Researcher: The target is a DUF4442 domain-containing protein from Cyanophyceae.

Target sequence: MMDITKVPFVKYTGIQYGTSGVLELEAREHLENHMGAVHASAQFALAETASGAHLQTLFPELVGKVIPLLRDAAIKFKAPATTSISAHVSAAEDSVASFQKQFQRKGRSSIEVTVDLIDSNNSVTCSCLFKWFIQRIESE

Starting minibinder: SELSDEELAAALARRVSPDATASLGKDDGDDVVTITFPPRAGDYRFSVRVEYPWTPEYKAAFRRAVS

Structure prediction before any mutation:
Amino acid sequence: MMDITKVPFVKYTGIQYGTSGVLELEAREHLENHMGAVHASAQFALAETASGAHLQTLFPELVGKVIPLLRDAAIKFKAPATTSISAHVSAAEDSVASFQKQFQRKGRSSIEVTVDLIDSNNSVTCSCLFKWFIQRIESE
Amino acid sequence: SELSDEELAAALARRVSPDATASLGKDDGDDVVTITFPPRAGDYRFSVRVEYPWTPEYKAAFRRAVS
């Protein structure tokens, strides 16, 4: 399974796995906005990275055999991220089952992944929903 | 000089992207602004929606950002 934190862009942002095994981002000055909080684009990057990494966890057999494309993102900012934040990812069981059935049949399908960004006070700073389209790599 | 709520929301969307639009509304009873980025023509396209609280604190920050 590929360690997503080794991707050059991900390394640049400082996204790392925390002690609990979830992806985290520290609040750093170069990532802060006007309100002394983690910049919205950095929060989006953390959430998107976590959602993509979760696809590898859900479908380890597809790693290296597919092209994942982000089709839709809904991001709800709820509070300033003034501490380190961690990404908590999930996909509904029904969505995973539906994806597997359609991917088996057609070699392509979509799946929604939910990501909550949670600060060190256990407050949700951002709630995200990502719709990924995943397609088998053609050898042609 | 002082933008209405609708003008501020529109100015915020325009600052981020010429194609973005903004709408004011409610999310579970809370006032929010939603900024929608439509897919661009000619390339692989995906859509993005971004929602912020529409509170005095956020509006003050938005006014600074668009000025």

Modeller: Every structure and outcome here is a computed prediction, with nothing measured in a lab.

Researcher: What do S17A and S47N do together? Binder loop residue S17 has no lasting target contact. S47, in strand 3, hydrogen-bonds to target D72 and pairs backbones with R71 and A73.

Modeller: They are expected to hurt. N47 keeps the backbone pairing but loses the D72 bond, a plausible cost, though this variant cannot separate the substitutions.

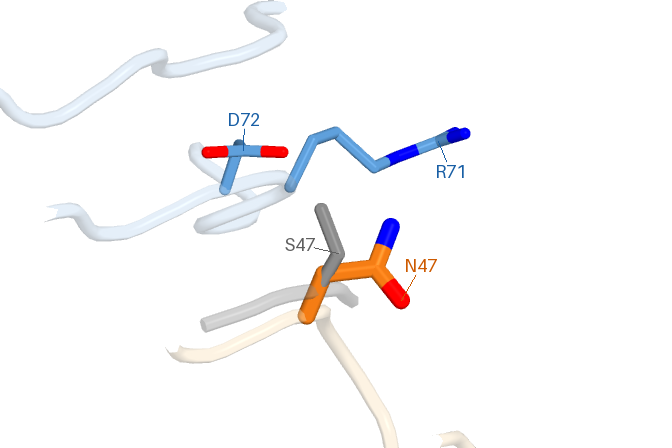
S47N near target R71 and D72, with the old side chain gray, the new one orange and target residues blue. Here and below, any dashes link polar atoms that lie close in one sampled model; the discussion ignores those that don't recur across predictions.

Researcher: And F46G? This strand 3 phenylalanine rests against target L70 and R71.

Modeller: The modelled interaction gets weaker. G46 makes a backbone hydrogen bond with L70, but that probably cannot replace the ring's packing, and glycine may loosen the strand.

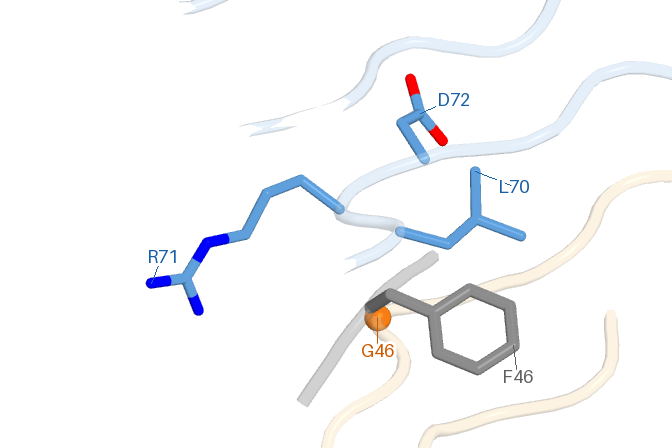
F46G beside target L70, R71 and D72.

Researcher: E51 lies against target K76 and pairs backbones with I75 and F77. What about E51D?

Modeller: Predicted binding is sharply reduced. D51 keeps those contacts, while binder P53 leaves target K78. The contacts don't explain so large a drop, though aspartate is shorter and generally less suited to strands.

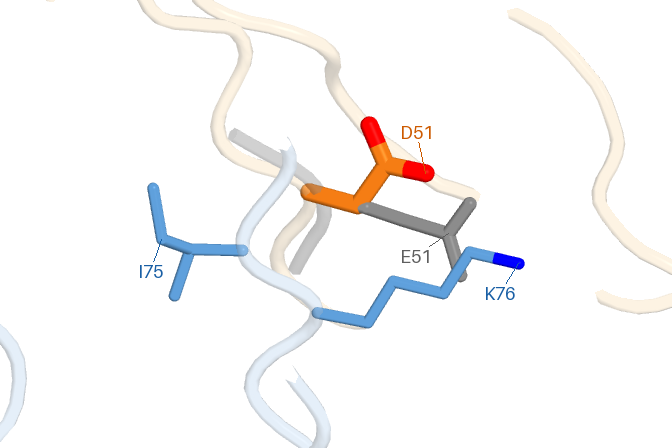
E51D beside target I75 and K76.

Researcher: Suppose F46L accompanies S47N, changing both the ring against target L70 and R71 and the serine bonded to D72?

Modeller: Predicted binding is improved, and this variant becomes the baseline. L46 touches L70, R71 and now D72, while N47 keeps only the backbone pairing. Leucine may fit this surface better than a flat ring, but neither substitution is isolated.

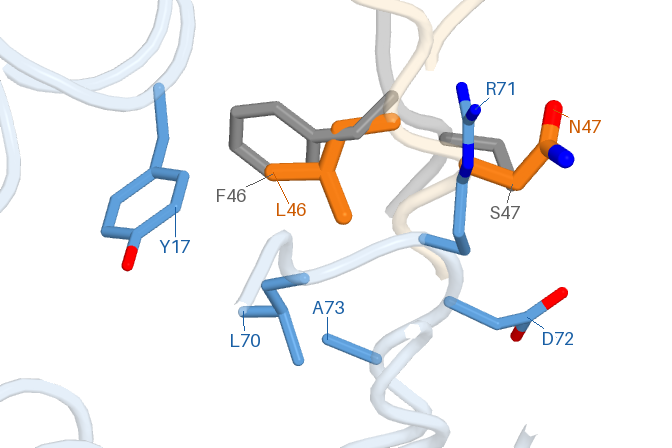
F46L and S47N near target Y17 and L70 to A73, with the old binder laid onto the new pose.

Researcher: What about L12F, in binder helix 1, where leucine stays clear of the target?

Modeller: Predicted binding is unchanged. F12 stays clear too, so the ring apparently adds nothing to the interface.

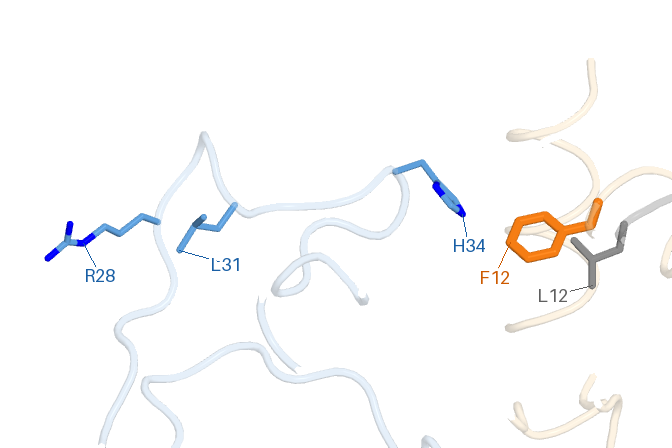
L12F with target R28, L31 and H34.

Researcher: And L12A with N47Q? L12 is off the interface, and N47 pairs with the backbone of target R71 and A73.

Modeller: The modelled interaction weakens, so the baseline stands. A12 makes no contact, and Q47 adds a hydrogen bond to D72. However, the binder repositions, with V50 leaving target I75 and P53 leaving K78. Those losses may outweigh the new bond, and either substitution could be responsible.

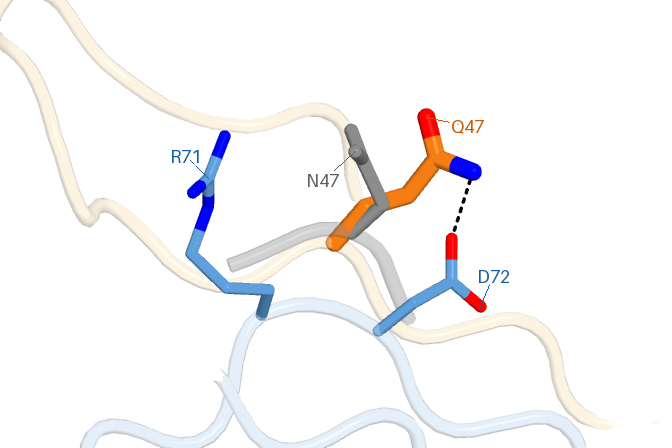
N47Q beside target R71 and D72.

Researcher: L46 sits against target L70, R71 and D72. How does L46R fare?

Modeller: It is expected to hurt. The binder moves, and R46 touches only L70, forming no salt bridge with D72. A long, positive side chain probably sits poorly beside R71.

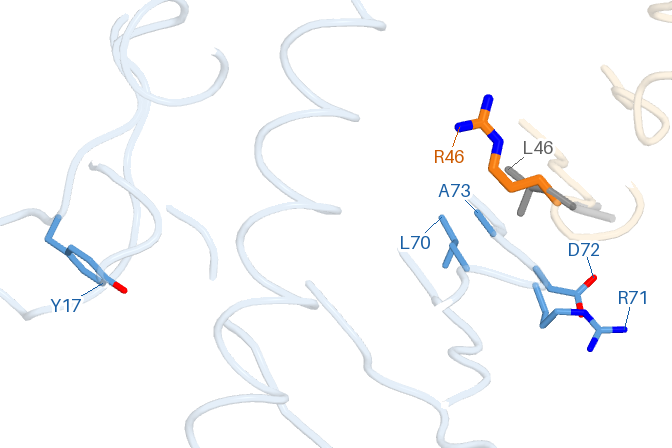
L46R near target Y17 and L70 to A73.

Researcher: What of N47Y with P53Q? N47 pairs with target R71 and A73, and P53, in the same strand, nestles against F77 and K78.

Modeller: The modelled interaction gets much weaker. Y47 keeps the pairing. Q53 touches K76 and K78 and bonds to the F77 backbone, but no longer lies against that residue. Binder E57 also trades target M35 for P80. Losing proline's rigid, nonpolar ring may matter, although the tyrosine could share the blame.

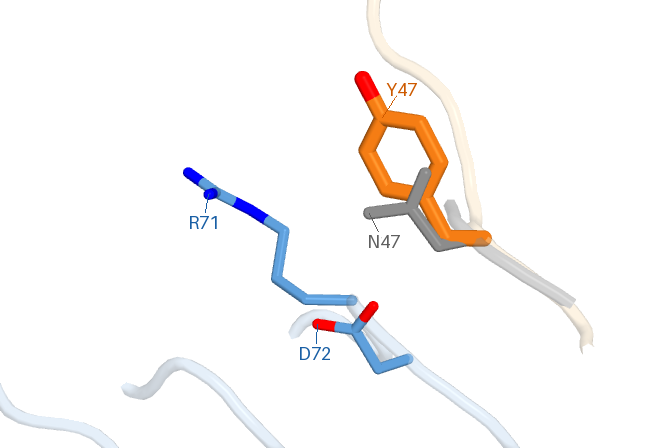
N47Y beside target R71 and D72.

Researcher: And P39V? This strand 2 proline has no persistent contact with the target.

Modeller: It is expected to help, and joins F46L and S47N in the baseline. V39 makes no lasting contact either, but the binder settles differently: Y44 gains packing against target L70, while V50 leaves I75. The benefit looks indirect, perhaps because valine suits a strand better than proline does.

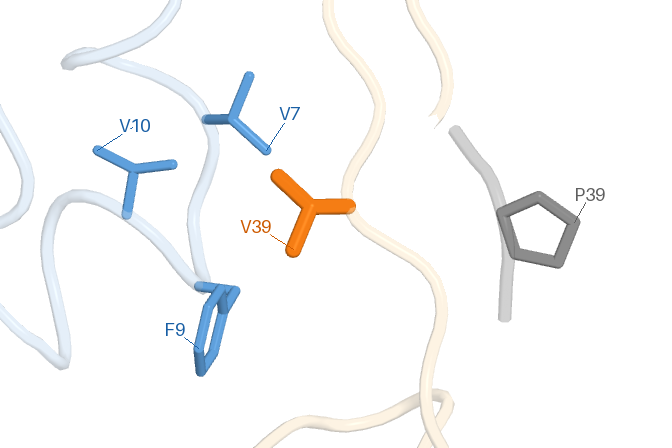
P39V near target V7, F9 and V10, with the old binder laid onto the new pose.

Researcher: What does E51Q do to the glutamate that lies against target K76 and pairs with I75 and F77?

Modeller: Predicted binding holds level, so the baseline keeps E51. Q51 makes the same contacts. Set beside the aspartate result, this suggests that length or strand preference matters more here than charge.

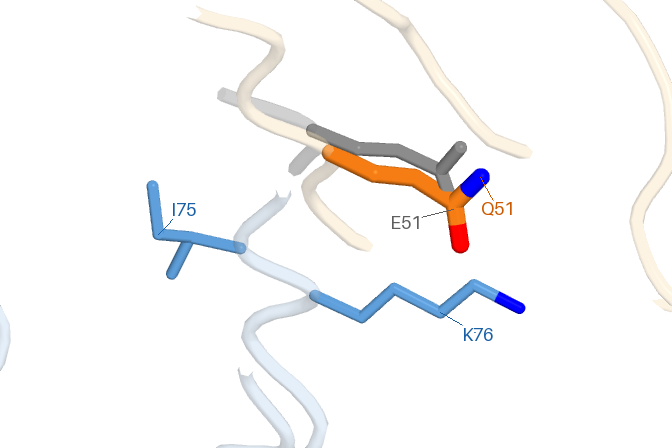
E51Q beside target I75 and K76.

Researcher: D27, in binder strand 1, forms a salt bridge with target K76. What about D27W?

Modeller: Predicted binding is reduced. W27 leans on K76 but cannot pair with its charge. The binder shifts, E51 takes up a salt bridge with K76, and N47 bonds to target D72. These apparently fail to make up for the aspartate.

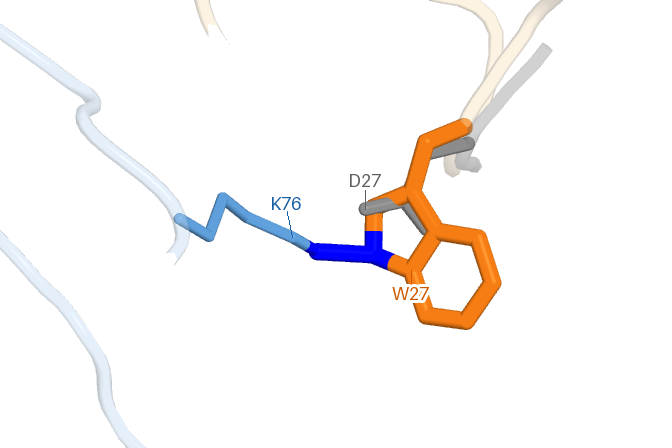
D27W beside target K76.

Researcher: And S17A alone, in the binder loop away from the target?

Modeller: No real change is predicted, and A17 makes no contact. That points toward S47N as the cost in the first variant, though the baseline has since changed.

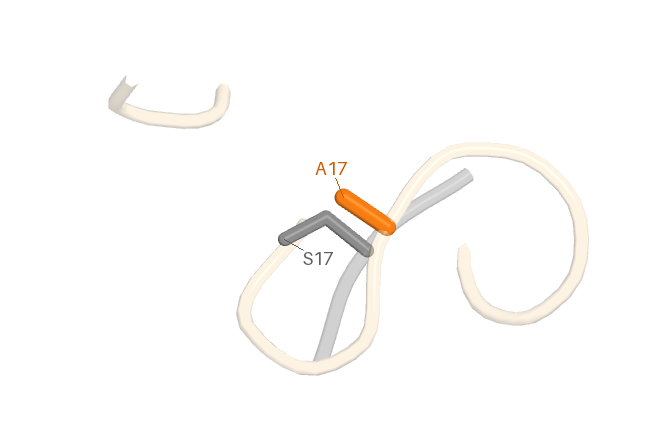
S17A, with no target residue close enough to be drawn.

Researcher: How about P38A with E51Q? P38, in strand 2, is off the interface, while E51 touches target I75, K76 and F77.

Modeller: The modelled interaction stays about the same. A38 remains out of contact and Q51 preserves the glutamate's contacts. Removing a proline from this strand is evidently not enough in itself.

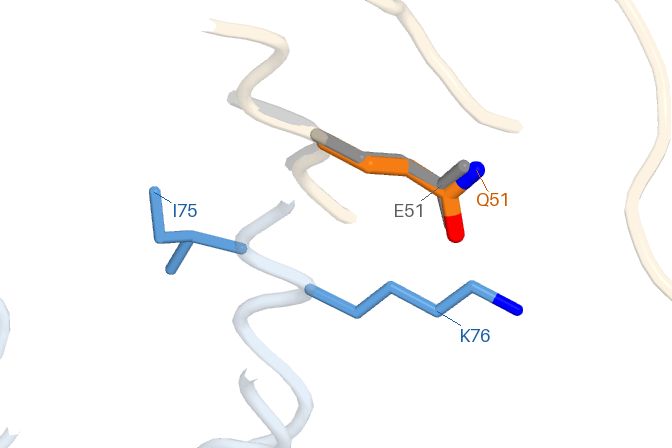
E51Q with target I75 and K76.

Researcher: What if E51Q, beside target K76, comes with V16F, at a helix 1 position that doesn't engage the target?

Modeller: Predicted binding is essentially unchanged. F16 finds no partner on the target, and Q51 behaves as before. Binder Y58 loses touch with target M35, at no evident cost.

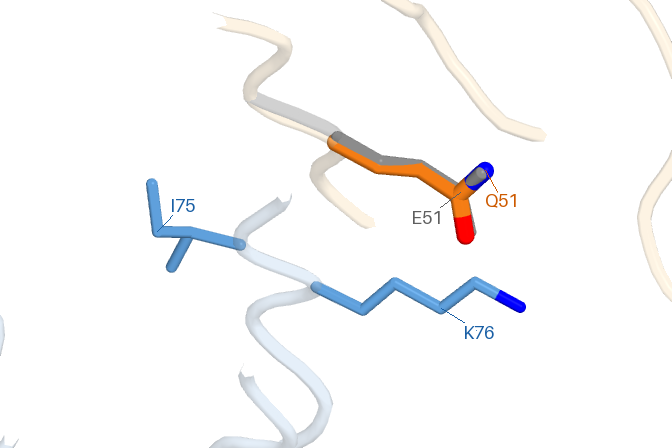
E51Q near target I75 and K76.

Researcher: V48, in strand 3, only grazes target A73 and I75. What does V48I do?

Modeller: It is expected to make little difference. I48 brushes the same residues just as lightly, and Y58 again leaves M35. The extra methyl group seems to fill nothing useful.

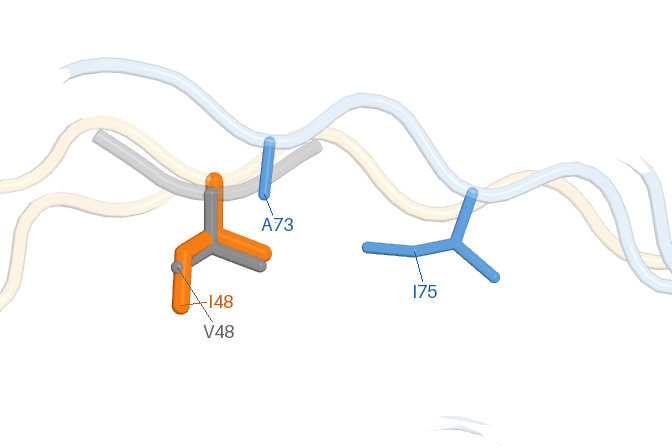
V48I beside target A73 and I75.

Researcher: And S23E with E51Q? S23, in strand 1, lacks a regular target contact, and E51 still lies against target K76.

Modeller: The modelled interaction is about as strong as before. Q51 holds its contacts, Y58 slips off M35, and E23 reaches nothing on the target, so its charge probably goes unused.

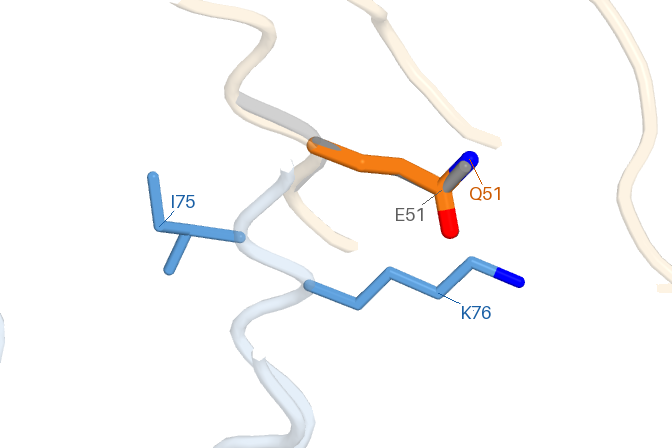
E51Q alongside target I75 and K76.

Researcher: What about combining S17A, off the interface, with E51Q, along target I75 to F77?

Modeller: Predicted binding stays level, as with each alone. A17 remains out of reach, and Q51 retains the backbone pairing and K76 contact.

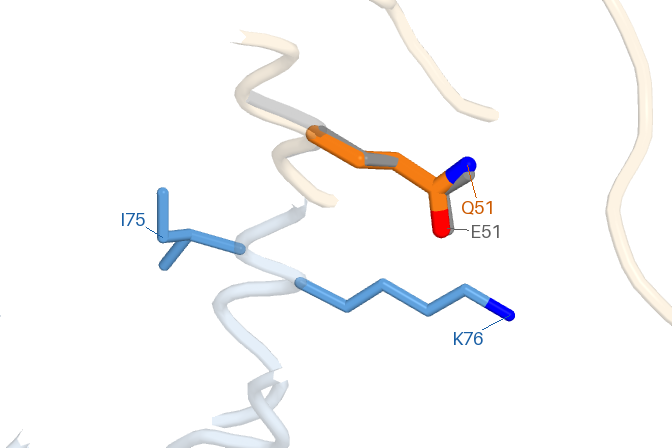
E51Q next to target I75 and K76.

Researcher: E57, in binder helix 2, now just skims target M35. How does E57D fare?

Modeller: It is expected to be neutral. The shorter D57 loses that light touch, which presumably contributed little.

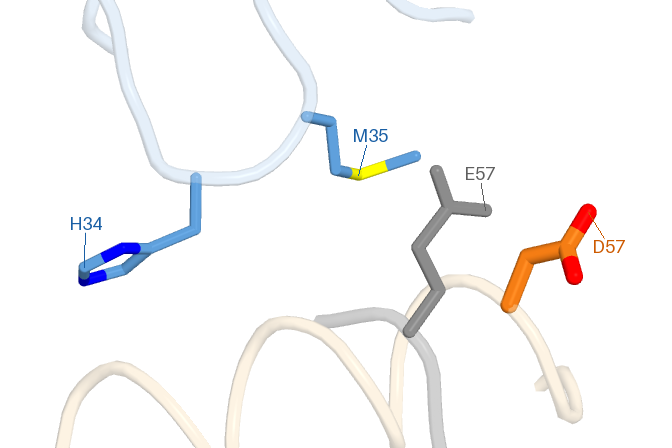
E57D near target H34 and M35.

Researcher: Which design is best overall?

Modeller: The baseline carrying P39V, F46L and S47N. Its predicted binding is far better than the start's, and its interface is modelled with confidence.

Final sequence: SELSDEELAAALARRVSPDATASLGKDDGDDVVTITFPVRAGDYRLNVRVEYPWTPEYKAAFRRAVS

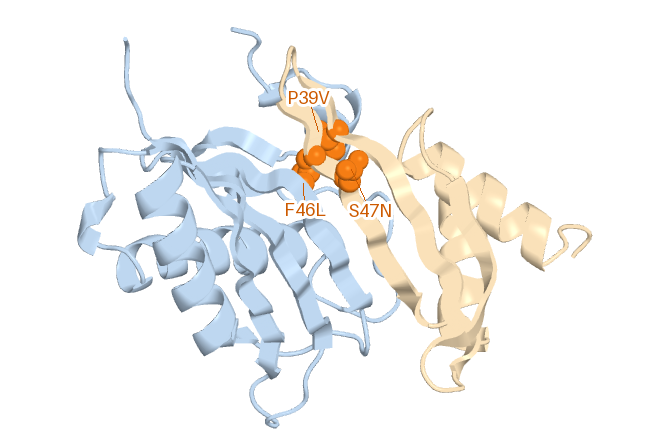
The final complex, with the target pale blue, the binder pale orange and side chains that differ from the start as orange spheres.

Researcher: What does this target want from a binder?

Modeller: The predictions favor a strand running along the target's own, with binder positions 47, 49 and 51 pairing backbones with target R71, A73, I75 and F77. Nonpolar packing flanks that pairing. At one end, Y44 covers target I4, L69 and L70, and L46 lies over L70 to D72. At the other, V50, Y52 and P53 gather around target F77. From helix 2, Y58 and R64 touch target M35 and H34, though the Y58 contact appears dispensable.

The predictions also favor a hydrophobic side chain such as leucine at 46, glutamate or glutamine at 51, and aspartate at 27 facing target K76. Valine is preferred to proline at 39, apparently for indirect reasons. They disfavor glycine or arginine at 46, aspartate at 51, tryptophan at 27, and the combination of Y47 with Q53. A hydrogen bond to target D72 is no guarantee of improvement, and added bulk or charge away from the interface brings no predicted gain.